# A nanobody against a DUF6036 domain-containing protein

An aspartate on a helix of this DUF6036 domain-containing protein faces the nanobody's CDR2, while a nearby hydrophobic patch meets CDR3. All structures and binding changes here are computational predictions, not observations.

Target: MIFEQDFTDFVQLLNDHQVKYMVVGAYALSFHGRPRHTGDLDIWIKPDAENAGKMVKVIAEFGFGQLGLAEEDFLRENYVTQLGYPPLRIDILNAISGVDFDEAYNTRLETEIDGLEISFISANDLIRNKRNVGRPKDIGDIEALEKLKKQQGDEPTQRKRGLRR

Starting nanobody: QVQLQESGGGLVQAGGSLRLSCAASGSTISRKPVGWYRQAPGKEREQVAGISLLDRTRYADSVKGRFTISRDNDTVYLQMNSLKPEDTAVYYCAASFGGFFSDDSSYAYWGQGTQVTVSS

In silico complex, binder last:
């Protein structure tokens, strides 16, 4: 999987502040074995008061404190916060369709890429999200993800500690 | 307000080494992304190395293993070893306001440049 180095500090800051999050969208597709080129990093966060306070700190430390974002920007359902310039963008999502944060968080995949700890939405929850959205590209993504799951067998007991990858 | 100044350029024989420095005046770059760029006559400017706000580094393929970017508080260095004639260019340092560091549009401040000439 190719992960843009421009996003590495942002994810590290999320980890340093212990933000509850999952990577979703195109990078999650790529992680699960369906290549997708993207300049966008999609981060799904838990929209509660504790996480919102941490997000304000992360945004400021990442160099965007002058935007004046406040905790309520990370609490309102269906709000999206966008950081960056073309061709690179970080989308911070307070909700995604068809999936509950706490349920998805309990089944998230934790991995290490080039020394960076990253949390990803599970293949099953990514499929559920895409079924709920239902766009033509999402249908193709669902088919690819289901095929890849069969090639890998049952949802593998992936090495979540990073010792073996 | 950040003003950047490069130093350390010059003439060197192929196989030699130079160390470039980038320093800020009037402010700090200690927690800012910094990139080293070069431009040869008639060519587009290219990033040769970058250092992120958390000190993660990246390099162009053409310089990997030969160039090293580093930071000591408000000074960013580019150590250039095993220099080749194709490394001849004006070298610029640049600093960003945000956390992105790989794209030219992310950089708000640019130094005036320092000439590096590698003779064969």
């Amino acid at each position: 999987m190719i992960f843009e180095q421009d996003f590495t500090d942002f994810v590290q800051l999320l980890n340093d502040h212990q933000v509850k999050y999952m990577v979703v969208g195109a990078y999650a597709l790529s992680f699960h074995g369906r290549p997708r080129h993207t300049g966008d990093l999609d981060i799904w966060i838990k929209p509660d008061a504790e996480n919102a306070g941490k997000m304000v700190k992360v945004i400021a430390e990442f160099g965007f404190g002058q935007l004046g974002l406040a905790e309520e920007d990370f609490l309102r359902e269906n709000y999206v916060t966008q950081l960056g310039y073309p061709p690179l963008r970080i989308d911070i999502l307070n909700a995604i369709s068809g999936v509950d944060f706490d349920e998805a968080y309990n089944t998230r995949l934790e991995t290490e890429i080039d020394g960076l700890e990253i949390s990803f939405i599970s293949a099953n929850d990514l499929i559920r999200n895409k079924r709920n959205v239902g766009r033509p590209k999402d249908i193709g993504d669902i088919e690819a993800l289901e095929k890849l799951k069969k090639q890998q067998g049952d949802e593998p007991t992936q090495r979540k500690r990073g010792l073996r990858r | 307000q950040v003003q950047l100044q490069e130093s350390g350029g010059g003439l060197v024989q192929a196989g030699g080494s130079l160390r470039l420095s980038c320093a800020a005046s009037g402010s700090t770059i200690s927690r800012k992304p910094v990139g080293w760029y070069r431009q040869a006559p008639g060519k587009e400017r290219e990033q040769v190395a970058g250092i992120s706000l958390l000190d993660r580094t990246r390099y162009a393929d053409s310089v990997k293993g030969r160039f090293t970017i580093s930071r000591d508080n408000d000074t960013v260095y580019l150590q250039m070893n095993s220099l080749k004639p194709e490394d001849t260019a004006v070298y610029y340092c640049a600093a960003s306001f945000g956390g992105f560091f790989s794209d030219d549009s992310s950089y708000a401040y640019w130094g005036q440049g320092t000439q590096v000439t590698v003779s064969s």

Numbering is sequential along each chain. The aspartate is target D9. Binder F100 lies in the patch, among target F7, F62, F64, L83, L88 and I90, and binder G99 forms a backbone hydrogen bond with target F62. Each trial mutates the reference, the best design so far.

## Trial 1: R56S

Binder R56, in CDR2, forms a salt bridge with target D9, hydrogen-bonds to Q12 and rests against T8. My read of the prediction is a large loss in affinity. The variant has no reliable docked position, probably because serine lacks arginine's reach and charge.

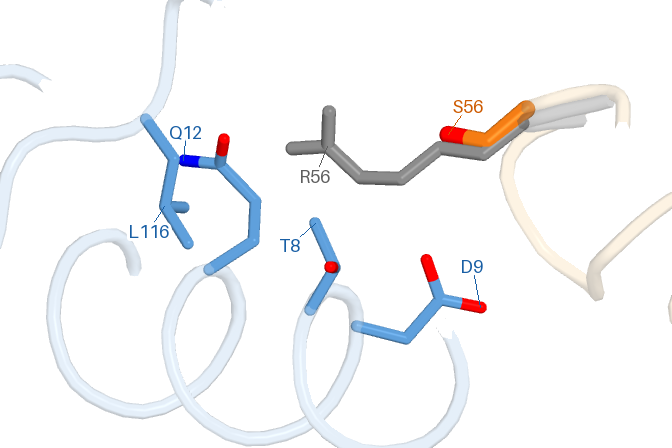
R56S overlaid on the earlier pose near target T8, D9 and Q12, with the old side chain gray, the new one orange and target residues blue. Each close-up shows one of several predicted models, with close polar atoms joined by dashes; the description keeps to bonds found in a majority of the models.

## Trial 2: S52N/L54H

In CDR2, the side chain of S52 and the backbone of L54 hydrogen-bond to target D9, and L54 also lies against Q12 and L13. In predicted binding, this pair is far inferior to the reference. Its placement is uncertain, and neither mutation can be singled out.

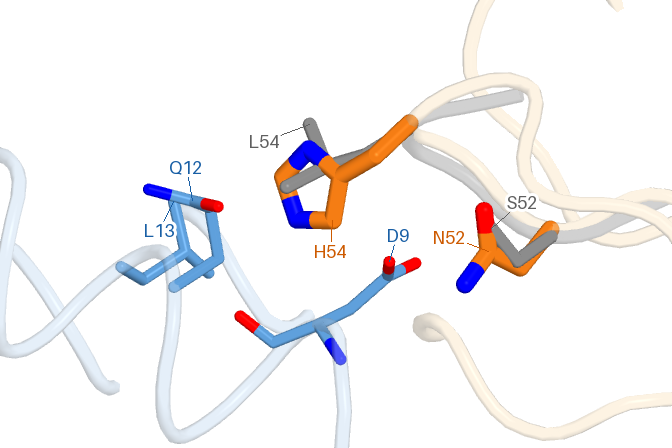
S52N/L54H overlaid on the earlier pose near target D9, Q12 and L13.

## Trial 3: D104E

Binder D104, in CDR3, has no lasting contact with the target. D104E renders the binder a much stronger one in the prediction and is carried forward. Glutamate makes no lasting contact either, so the interface leaves this gain unexplained.

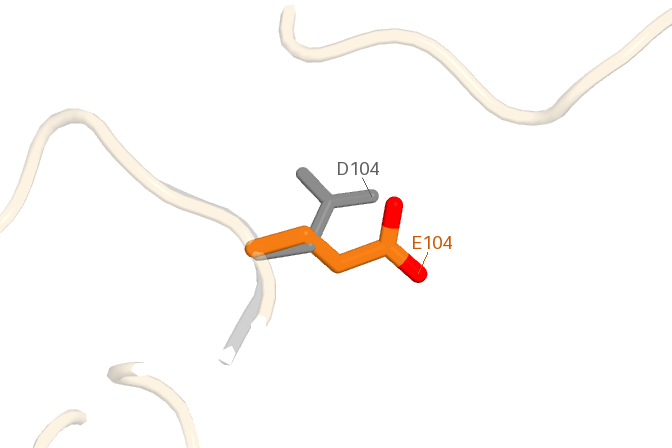
D104E, with no target residue close enough to draw.

## Trial 4: F101W

Binder F101, in CDR3, rests against target Q5 and D6, and its backbone hydrogen-bonds to D6. It would seem that F101W leaves predicted affinity higher, and it joins the reference. Tryptophan keeps those contacts and adds a hydrogen bond to the Q5 backbone, likely through the ring NH that phenylalanine lacks.

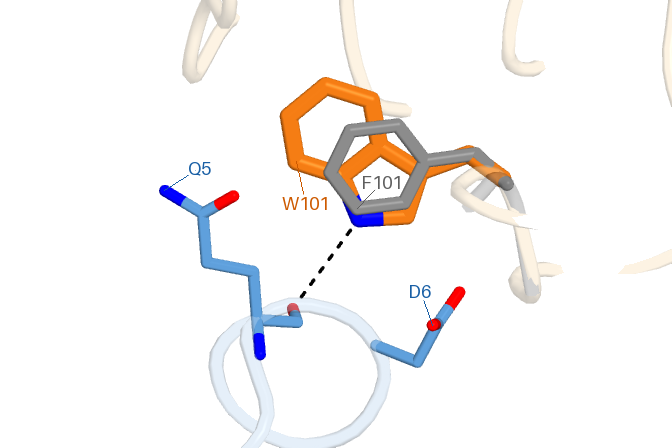
F101W beside target Q5 and D6.

## Trial 5: S106K

Binder S106, in CDR3, makes no persistent target contact. Following S106K, the binder is expected to bind less tightly. Lysine reaches target Y85, but that contact does not explain the loss. Serine stays.

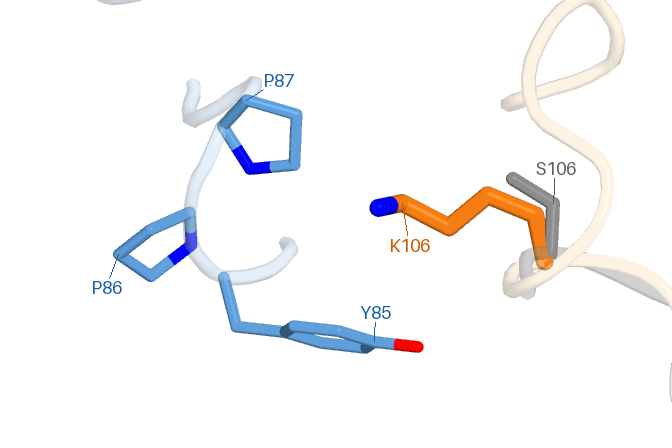
S106K beside target Y85, P86 and P87.

## Trial 6: L54S/R56K

Binder L54 covers target D9, Q12 and L13, while R56 engages T8, D9 and Q12. I read the prediction as a steep drop in affinity. No dependable binding geometry emerges. Lysine keeps the charge, but with leucine also gone, its own effect is unknown.

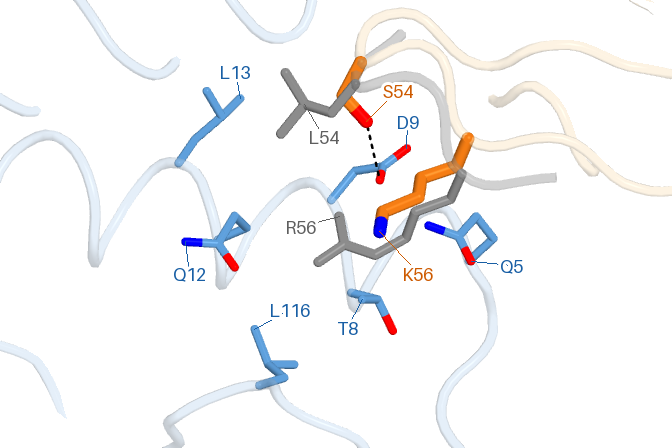
L54S/R56K near target T8, D9, Q12 and L13.

## Trial 7: L54N

Here L54, which sits against target D9, Q12 and L13, changes alone. For target binding, the prediction puts L54N far below the reference. The complex cannot be placed with confidence. Asparagine is close to leucine in size but polar, which suggests that the hydrophobic contact matters.

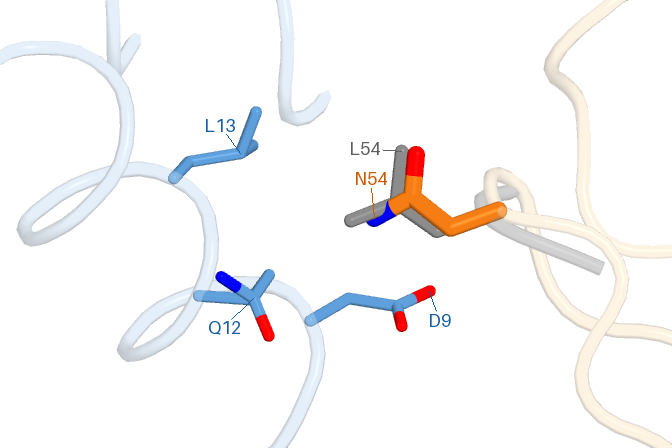
L54N overlaid on the earlier pose near target D9, Q12 and L13.

## Trial 8: L54W

The same leucine, on the helix face bearing target Q12 and L13, becomes a large aromatic. L54W renders the binder far weaker in the prediction, with no trustworthy pose. Taken with L54N, this suggests that the spot needs leucine's shape as well as its hydrophobicity.

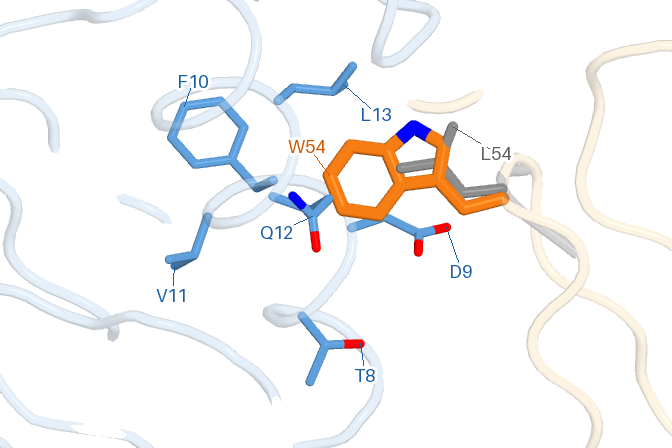
L54W overlaid on the earlier pose near target D9, Q12 and L13.

## Trial 9: S52Y

Binder S52 offers its hydroxyl to target D9. S52Y appears to leave computed affinity much lower, and the docking is unresolved. Tyrosine also has a hydroxyl, but its ring probably cannot fit where CDR2 closes around the aspartate.

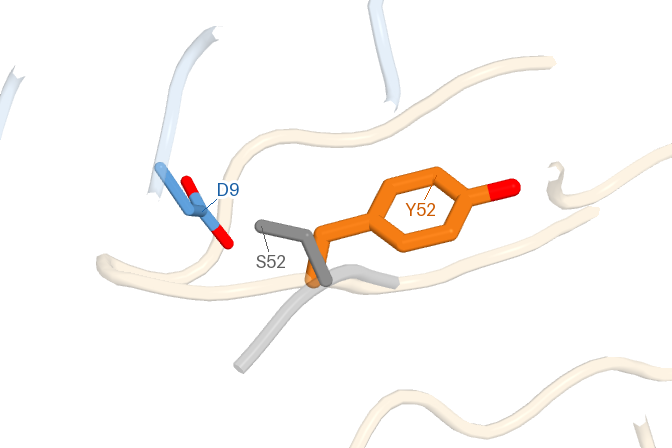
S52Y overlaid on the earlier pose near target D9.

## Trial 10: S102D

Binder S102, in CDR3, hydrogen-bonds to target D6 through both backbone and side chain. After S102D, the binder is predicted to bind far less tightly. The backbone bond survives, but the side-chain bond is lost and the new carboxylate sits near target E4 and D6, where repulsion is likely.

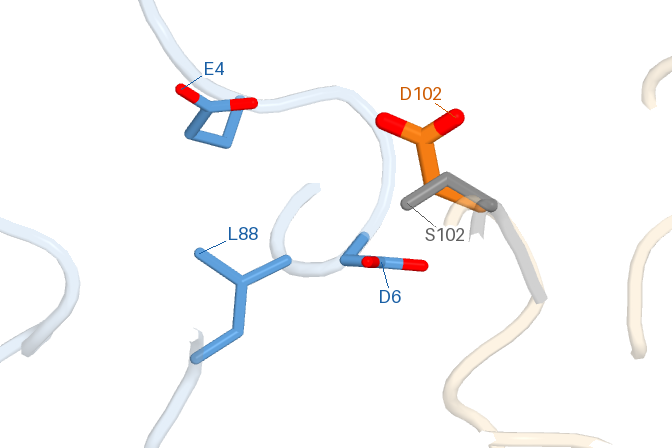
S102D beside target E4, D6 and L88.

## Trial 11: G98N/D103L

In CDR3, G98 only grazes target F62, G63 and F64. D103, which touched P87 in the starting design, has no stable contact in the reference. My read is a predicted gain in affinity, and both mutations are kept. N98 settles against target G63 and F64, and L103 against P87 and L88. They plausibly extend the buried surface around the hydrophobic patch, though their contributions cannot be separated.

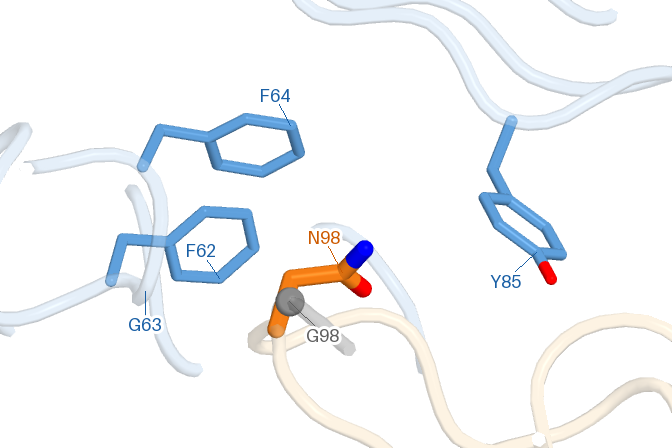
G98N beside target F62, G63, F64 and Y85.

## Trial 12: S52R

Binder S52, hydrogen-bonded to target D9, is exchanged for a long, positive residue. In modelled binding, S52R is far inferior to the reference. Arginine forms a salt bridge with D9, and binder W101 gains a hydrogen bond to it. However, binder L53 and L54 lose their backbone bonds to D9, and L54 no longer rests against it. As with tyrosine, bulk seems to disrupt the loop's fit.

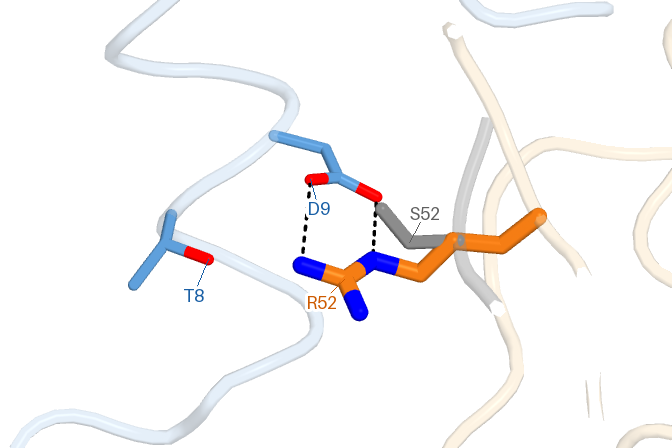
S52R beside target T8 and D9.

## Trial 13: R56E

This mutation reverses the charge of R56, the partner of target D9 that also contacts T8 and Q12. R56E renders the binder much weaker by prediction. Glutamate only brushes target Q5 and D9, and the L53 and L54 backbone bonds to D9 disappear. So does a hydrogen bond that binder R58 makes to Q5 in the reference. Together with R56S, this suggests that arginine helps hold all of CDR2 in place.

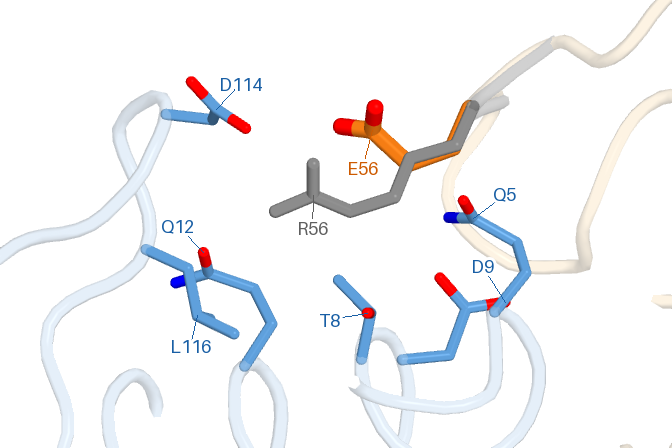
R56E near target Q5, T8, D9 and Q12.

## Trial 14: S106M

In the current reference, binder S106 skims target Y85. It would seem that S106M leaves predicted affinity about where it was, so serine stays. Methionine contacts target D6, Y85 and L88, but binder L103 loses L88, perhaps offsetting any benefit.

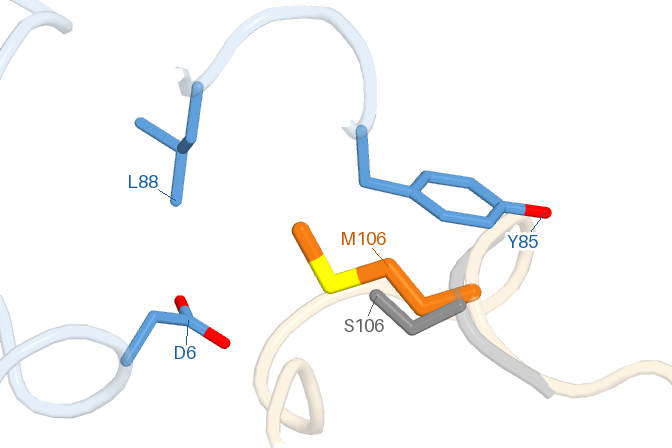
S106M beside target D6, Y85 and L88.

## Trial 15: S102Y

The hydroxyl and backbone of binder S102 both bond to target D6. With S102Y, the binder is expected to bind less tightly. Tyrosine lies against target Q5 and D6 and keeps the backbone bond, but the side-chain bond is gone, as is binder R58's bond to Q5. Both substitutions here point to the value of a small hydrogen-bond donor.

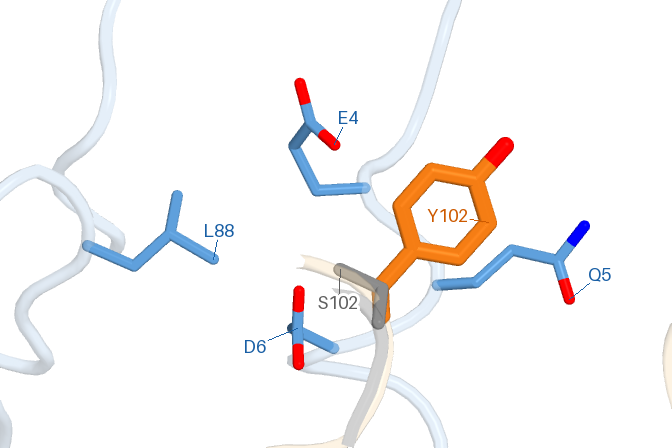
S102Y beside target E4, Q5, D6 and L88.

## Trial 16: R58L/S106W

Binder R58, in CDR2, hydrogen-bonds to target Q5, and S106 lightly touches Y85. I read this pair as a large predicted loss in affinity. No credible pose results. Leucine cannot make arginine's bond and tryptophan may crowd CDR3, so either or both could be responsible.

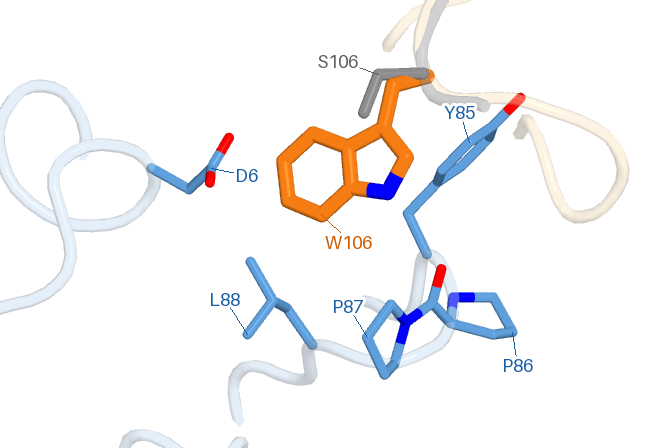
S106W overlaid on the earlier pose near target D6, Y85 and L88.

## Trial 17: S105T

Binder S105, in CDR3, makes glancing contact with target Y85 and P86. In predicted binding, S105T is on par with the reference and is not adopted. Threonine holds no lasting contact, consistent with a peripheral position.

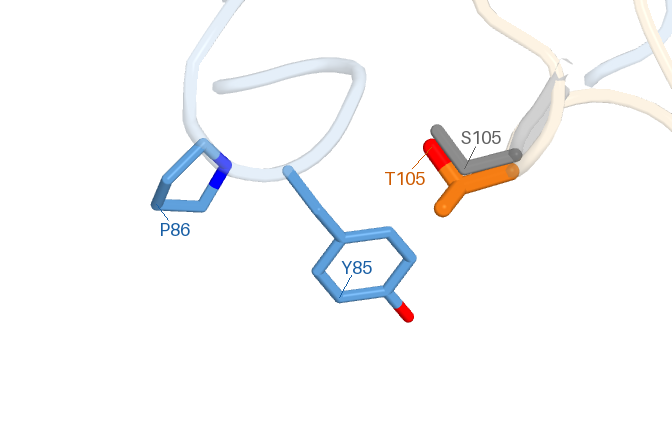
S105T near target Y85 and P86.

## The final design

The best design comes from trial 11 and carries G98N/F101W/D103L/D104E, all in CDR3. It is predicted to bind far better than the starting nanobody, with a confidently modelled interface.

Final nanobody: QVQLQESGGGLVQAGGSLRLSCAASGSTISRKPVGWYRQAPGKEREQVAGISLLDRTRYADSVKGRFTISRDNDTVYLQMNSLKPEDTAVYYCAASFNGFWSLESSYAYWGQGTQVTVSS

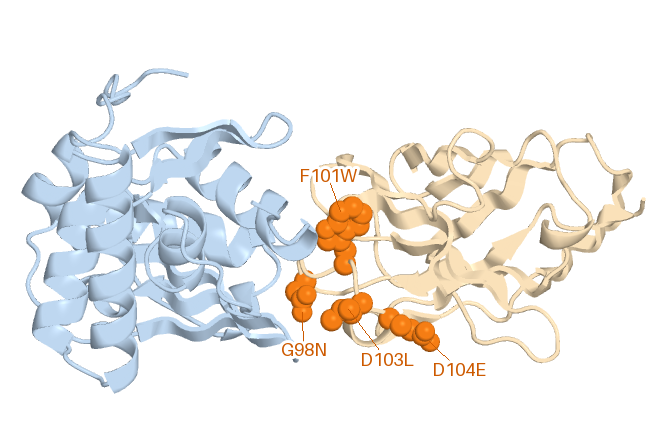
The final complex, with the target pale blue, the binder pale orange and side chains that differ from the start as orange spheres.

## What the target wants

Around target D9, the predictions favor CDR2 as it stands: a small hydroxyl at binder 52, backbone bonds from 53 and 54, leucine at 54 against Q12 and L13, and arginine at 56. They disfavor bulk at 52, a polar or oversized residue at 54, and a short or acidic one at 56. Binder R58 adds a bond to target Q5, though it is never mutated alone.

In CDR3, G99 and F100 meet the hydrophobic patch, and neither is varied. The predictions favor tryptophan at 101 for the backbone of target Q5, and serine at 102 for D6, where a bulky ring and especially a negative charge are best avoided. N98 and L103 are favored as a pair at the patch's edges, and E104 is favored for reasons the contacts do not reveal. Nothing tried at 105 or 106 improves predicted binding, even when it adds contact.